User: A lone cysteine sits at one end of a mostly helical site on my target, a TetR family transcriptional regulator.

Target: MESGVDAPVREIAARAGVGMGTVYRHFPTRADLVVAVFRHQVEECAEAGPRLLADTDSPLSALRRWIDLFVDFLVTKHGLAHSVQPESSGFSALHTFFLDRLLPVAGELLDAAVEAGEVRTGIQPYELMRGIGNLCIASDEDPRYDPRRLIGLLLEGIRQPQAS

Starting minibinder: SVEEEVAALEASAIGASSSEIKRILYKIAMILIKEVIRRMDEGEDEDEEELEKLIEMAQQYLSKGFNYP

Modelled complex:
Amino acid sequence: MESGVDAPVREIAARAGVGMGTVYRHFPTRADLVVAVFRHQVEECAEAGPRLLADTDSPLSALRRWIDLFVDFLVTKHGLAHSVQPESSGFSALHTFFLDRLLPVAGELLDAAVEAGEVRTGIQPYELMRGIGNLCIASDEDPRYDPRRLIGLLLEGIRQPQAS
Amino acid sequence: SVEEEVAALEASAIGASSSEIKRILYKIAMILIKEVIRRMDEGEDEDEEELEKLIEMAQQYLSKGFNYP
């Protein structure tokens, strides 16, 4: 009777056609390892977008919850970058990967919030994600700085004002 | 040690809020990933079974943090 926590990792290794004992050999560079480790989190973040949108009657609420997950990923990534190397090529490859995968999801959530009348028009998904990313820079180095507070203010600022 | 750092973080989760537990799970994953990278950089990567365990553990903690209610 295996726990549900362990099963997904074993299934991933089995689908790759290798046992757990050879997963390391498929990552010949540090960049490949960094991308592989975070790939699952990026995919989970991408898959969460449609799920959150379907589970709510407020696309803005879904967008806010999704942005919390995106920030979780960014803070984890930045913490690793500061601890290992400032300009690791692995983090450049990860950056390209997550933009390609997450940008369409951010766009879908943003478009849904605009169509629901909750968010103003003219906000581009890339500028929103890049702004959030900039607010997360060095957030793990200063206990007096909480990027989530500023991100919350940003998300309030993009709301479509509603007449009473 | 890595094992001691992980144990201390897990102990700090007792009674913590859901958001704090998520952060702790992510911190643990980061410690494990940093150790894998350190061993690769310093040539201490000859025990493939141990490195694979660290990678597997890190991915499990990342997933737990992401899916934590």

Expert: All structures and outcomes here are computed, so treat them as plausible estimates rather than measurements.

User: I need a binder at least as good as the start. Does Ile55Val with Phe66Met clear that bar?

Expert: Yes, it is predicted to surpass it and becomes the running best. In binder helix 3, flexible Met66 keeps the ring's contacts with target Glu44, Cys45 and Leu69 and adds Gln41, while the shorter Val55 leaves target Leu33. The binder also shifts, and neither mutation can take sole credit.

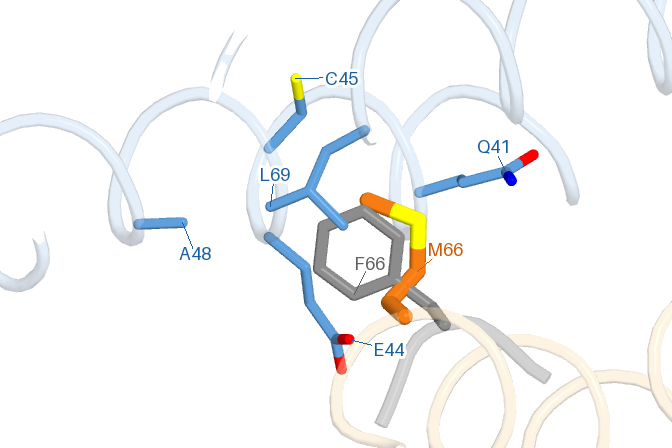
Phe66Met near target Gln41, Glu44, Cys45 and Leu69, with the old side chain gray, the new orange and the target's residues blue. In every panel, a dashed line is a polar contact in that particular model; the description keeps to bonds found in a majority of the models.

User: Verdict on Ile33Thr with Ser63Val?

Expert: Strongly beneficial in the prediction, so both carry forward. Thr33, in helix 2, still meets target Val37 and Leu80. Val63 trades a hydrogen bond to target Glu44 for packing against His40 and Glu44, perhaps suiting their carbon surfaces. Binder Gln59 gains a hydrogen bond to the backbone of target Ala36.

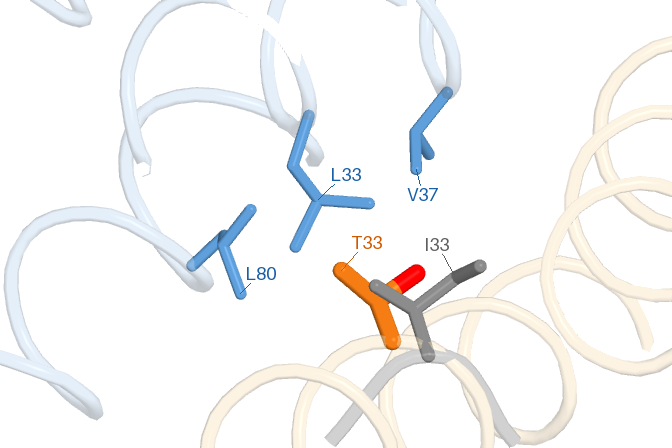
Ile33Thr beside target Leu33, Val37 and Leu80.

User: How do binder mutations Glu44Leu, Glu56Pro and Val63Ala alter the interaction?

Expert: The modelled interaction is greatly diminished. Ala63 only grazes target His40, and binder Asn67 loses its hydrogen bond to target Glu44. The other two positions make no lasting contact, though proline may distort helix 3.

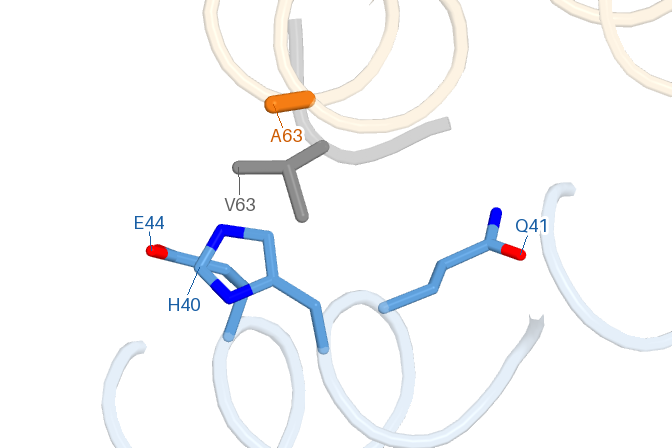
Val63Ala beside target His40, Gln41 and Glu44.

User: Is the effect of Tyr26Phe with Leu51Ile on affinity positive, negative or null?

Expert: About null, as computed, so the running best stays. Without the hydroxyl, Phe26 touches target Asp72 but loses the hydrogen bond, while Ile51 newly reaches target Val23 and Phe27. These changes may cancel.

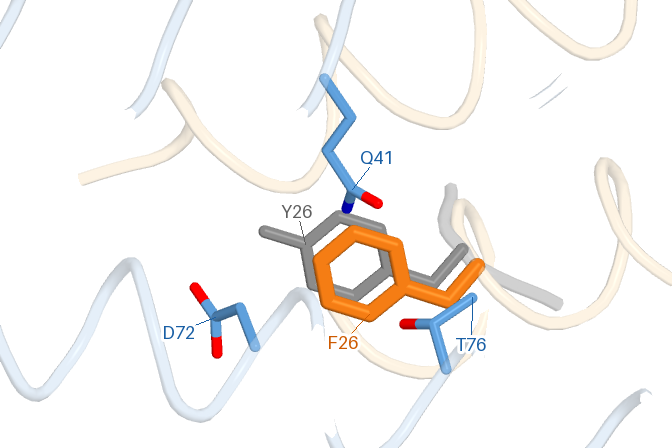
Tyr26Phe beside target Gln41, Asp72 and Thr76.

User: Does a candidate with Tyr26Ile, Ala58Ile and Asn67Thr match the running best?

Expert: No, it is predicted to fall far short. It cannot be placed reliably, so its contacts are unknown. Removing the side chains that hydrogen-bond to target Asp72 and Glu44 may contribute, as may crowding at target Val37.

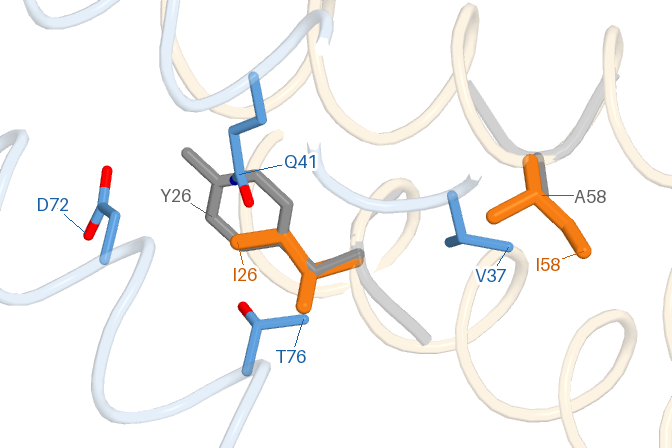
Tyr26Ile and Ala58Ile laid onto the earlier pose, near target Val37 and Asp72.

User: Your verdict on Met40Phe with Val63Ala?

Expert: Strongly detrimental, as modelled. Phe40 rests against target Tyr24, Thr29, Arg30 and Leu33, a region methionine only skims, but Ala63 loses target His40 and Glu44. That loss plausibly outweighs the ring's added packing.

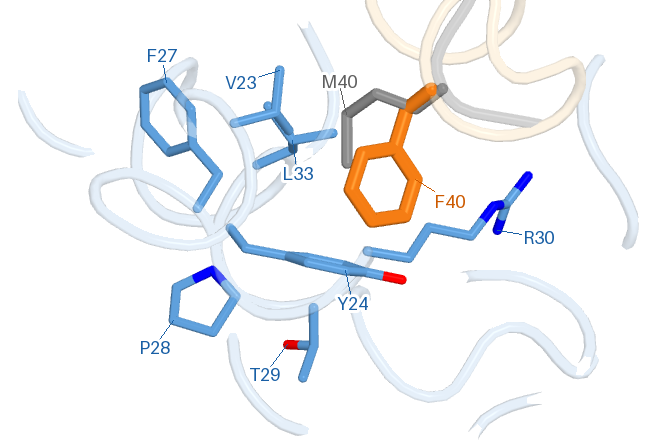
Met40Phe near target Tyr24, Thr29, Arg30 and Leu33, with the old binder laid onto the new pose.

User: What do Lys22His, Ile37Leu and Glu52Arg do to the interaction?

Expert: They are predicted to weaken it. Histidine, shorter and mostly neutral, loses lysine's salt bridge to target Asp72, a likely cost. Leu37 keeps target Leu33 and Val84 and adds Arg30, while binder position 52 makes only glancing contact either way.

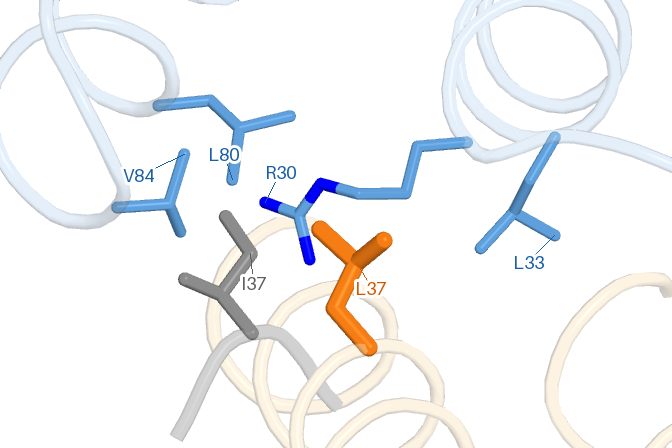
Ile37Leu among target Arg30, Leu33, Leu80 and Val84.

User: Is Ile37Arg with Leu62Val positive, negative or null for affinity?

Expert: Strongly negative in the prediction, with no dependable placement. Arginine puts a charge where isoleucine meets nonpolar target Leu33 and Val84, and valine may be too short to replace leucine against target Val37, Phe38 and Gln41.

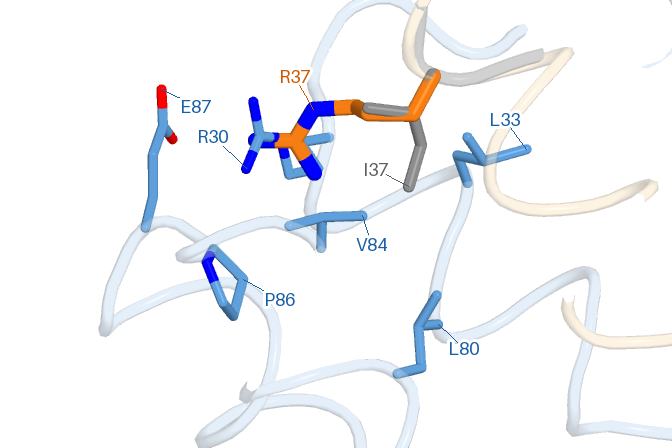
Ile37Arg laid onto the earlier pose, near target Arg30, Leu33 and Val84.

User: Do Glu48Met, Val55Lys and Val63Leu clear the bar?

Expert: No, the computed result is far worse. Met48 remains peripheral, and Lys55 swaps target Phe27 for Leu33, possibly burying its charge. Leu63 keeps valine's partners, but binder Leu62 loses target Gln41, and binder Asn67 its bond to target Glu44.

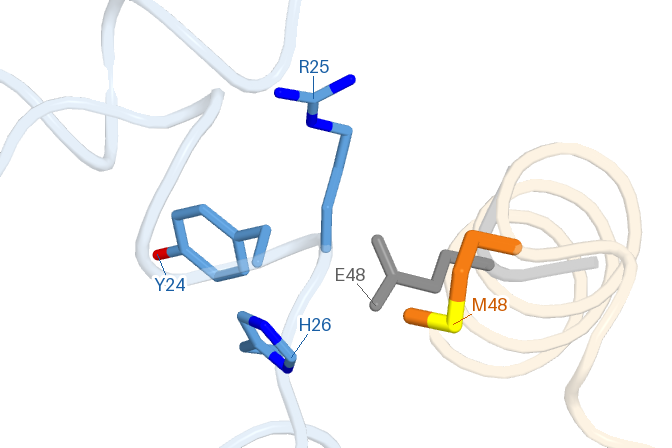
Glu48Met near target Tyr24, Arg25 and His26.

User: Verdict on Glu49His, Leu62Met and Val63Ile?

Expert: Predicted to be very detrimental. Binder position 49 stays off the interface, Met62 gives up target Val37, and Ile63 gives up target Glu44, which also loses its bond to binder Asn67. Shape appears to matter here beyond simple hydrophobicity.

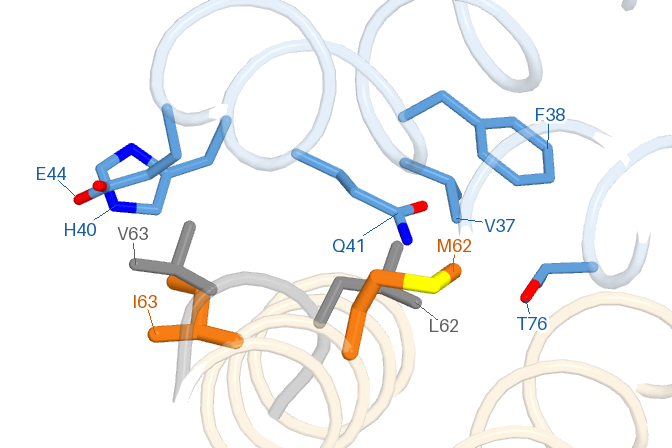
Leu62Met and Val63Ile near target Val37, Phe38, His40 and Glu44.

User: How do binder mutations Met40Phe, Glu44Leu and Glu52Phe alter the interaction?

Expert: The modelled interaction is enhanced, making this the running best. Both rings replace glancing contacts: Phe40 lies against target Val23, Tyr24, Thr29, Arg30 and Leu33, and Phe52 against target Thr22, Val23, His26 and Phe27. Leu44 just brushes target Met20, and binder Glu48 gains hydrogen bonding to target Thr22. Covering this partly aromatic patch probably helps, though no mutation is tested alone.

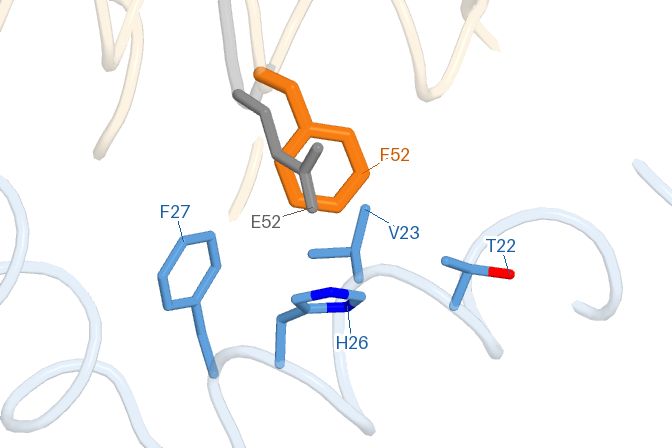
Glu52Phe near target Thr22, Val23, His26 and Phe27, with the old binder laid onto the new pose.

User: Positive, negative or null for Met30Gln with Glu48Gln?

Expert: Roughly null for predicted affinity, so neither is kept. Gln30 loses target Gly79 and Leu80 but hydrogen-bonds to the Thr76 backbone. As the binder shifts, Gln48 exchanges bonds to target Thr22 for bonds to the His26 and Phe27 backbone, perhaps an even trade.

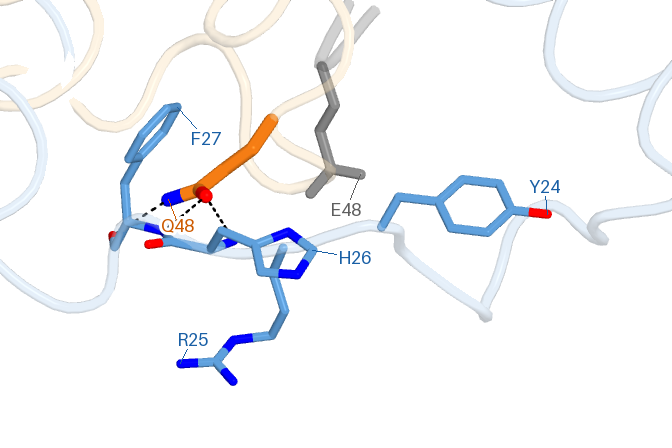
Glu48Gln near target His26 and Phe27, with the old binder laid onto the new pose.

User: Is a candidate with Val55Met, Leu62Met and Met66Pro at least as good as the running best?

Expert: No, it is expected to be far weaker. Met55 gains packing around target Leu33, but Met62 loses target Val37 and Thr76. Pro66 withdraws from the patch around target Cys45 and may disrupt the helix, and binder Asn67 loses its hydrogen bond.

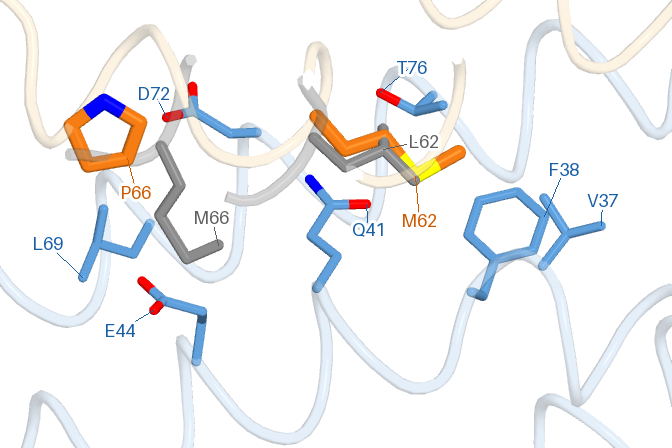
Leu62Met and Met66Pro near target Phe38, Gln41, Glu44 and Leu69.

User: What is the verdict on Phe40Ile, Glu48Ile and Leu51Val?

Expert: Heavily detrimental, by prediction. Ile40 retains only target Leu33, Ile48 trades the bonds to target Thr22 for contact with Pro28, and Val51 leaves target Val23. The smaller side chains at 40 and 51 seem unable to cover this patch.

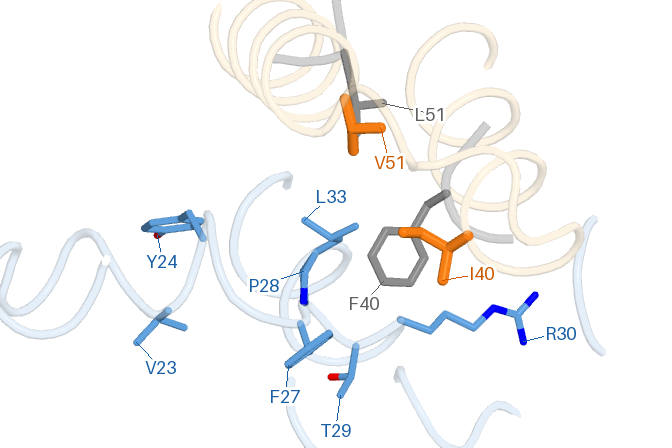
Phe40Ile and Leu51Val near target Val23, Tyr24 and Leu33.

User: State how Phe52Ala with Val63Ser alters the interaction.

Expert: It is sharply diminished in the model. Ala52 merely grazes target Phe27, and binder Glu48 loses its bond to target Thr22. Ser63 hydrogen-bonds to target Glu44 in place of valine's packing. Lost packing at both ends of helix 3 is a likely cause.

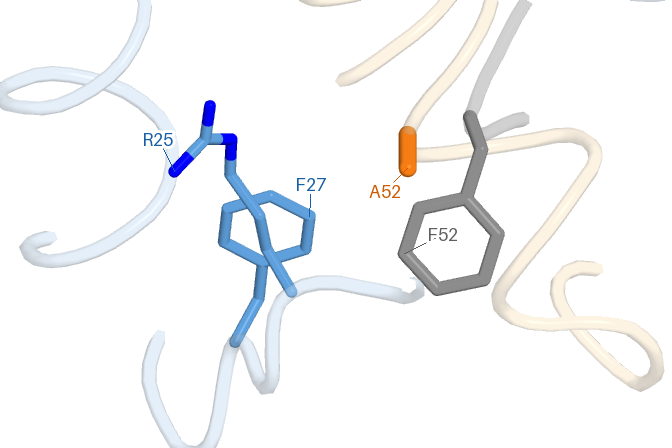
Phe52Ala near target Arg25 and Phe27, with the old binder laid onto the new pose.

User: Which way does Glu48Met with Ala58Lys move affinity, if at all?

Expert: The computed effect is strongly negative. Met48 touches target Val23 and Tyr24 but forfeits the Thr22 bonds. Lys58 bonds to the backbone of target Val37, which alanine hardly reaches. Its bulk may drive the accompanying shift, in which binder Lys22 and Tyr26 lose their bonds to target Asp72.

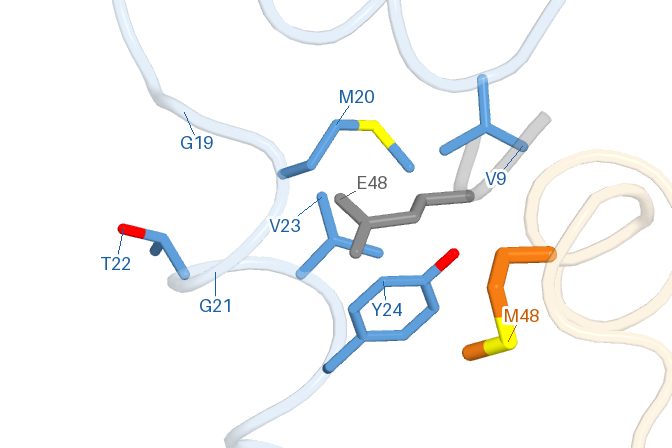
Glu48Met near target Thr22, Val23 and Tyr24.

User: Does Tyr26Trp with Met66Ile clear the bar?

Expert: No, it is predicted to fall short. Trp26 hydrogen-bonds to target Thr76 instead of Asp72, and branched Ile66 loses target Glu44. Either could be responsible.

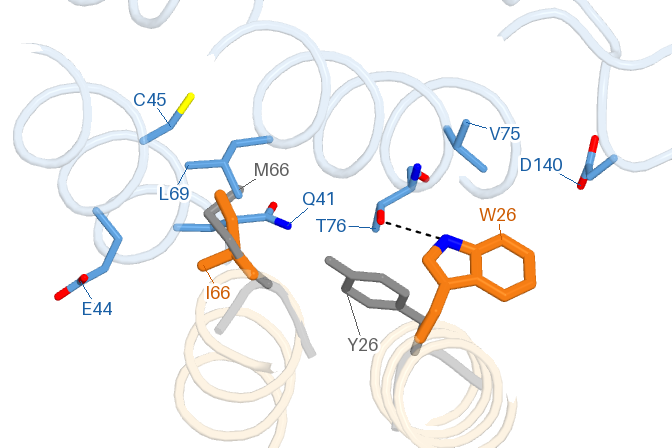
Met66Ile and Tyr26Trp near target Glu44, Cys45, Leu69 and Thr76.

User: Which design is best overall?

Expert: The candidate carrying Ile33Thr, Met40Phe, Glu44Leu, Glu52Phe, Ile55Val, Ser63Val and Phe66Met. It is predicted to be far better than the start, with a confidently modelled interface.

Sequence: SVEEEVAALEASAIGASSSEIKRILYKIAMILTKEVIRRFDEGLDEDEEELFKLVEMAQQYLVKGMNYP

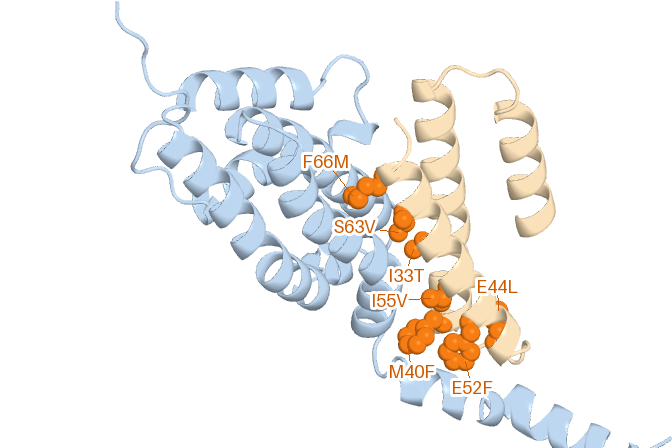
The final complex, target pale blue and binder pale orange, with side chains that differ from the start as orange spheres.

User: What does this target want from a binder?

Expert: The predictions favor aromatic rings at binder positions 40 and 52 over the patch around target Val23, with a hydrogen-bonding side chain at 48. Along the target helix from Val37 to Cys45, they favor binder Leu62, Val63 and Met66 for packing, with Asn67 bonding to target Glu44. Binder Ile37 suits nonpolar target Leu80 and Val84, while binder Lys22 and Asp41 pair with the opposite charges of target Asp72 and Arg30.

They disfavor proline in helix 3, bulk at binder position 58, positive charge at 37 or 55, shrinking either ring, and even similar replacements for Leu62 or Val63. Because the mutations come in groups, each of these preferences remains an inference.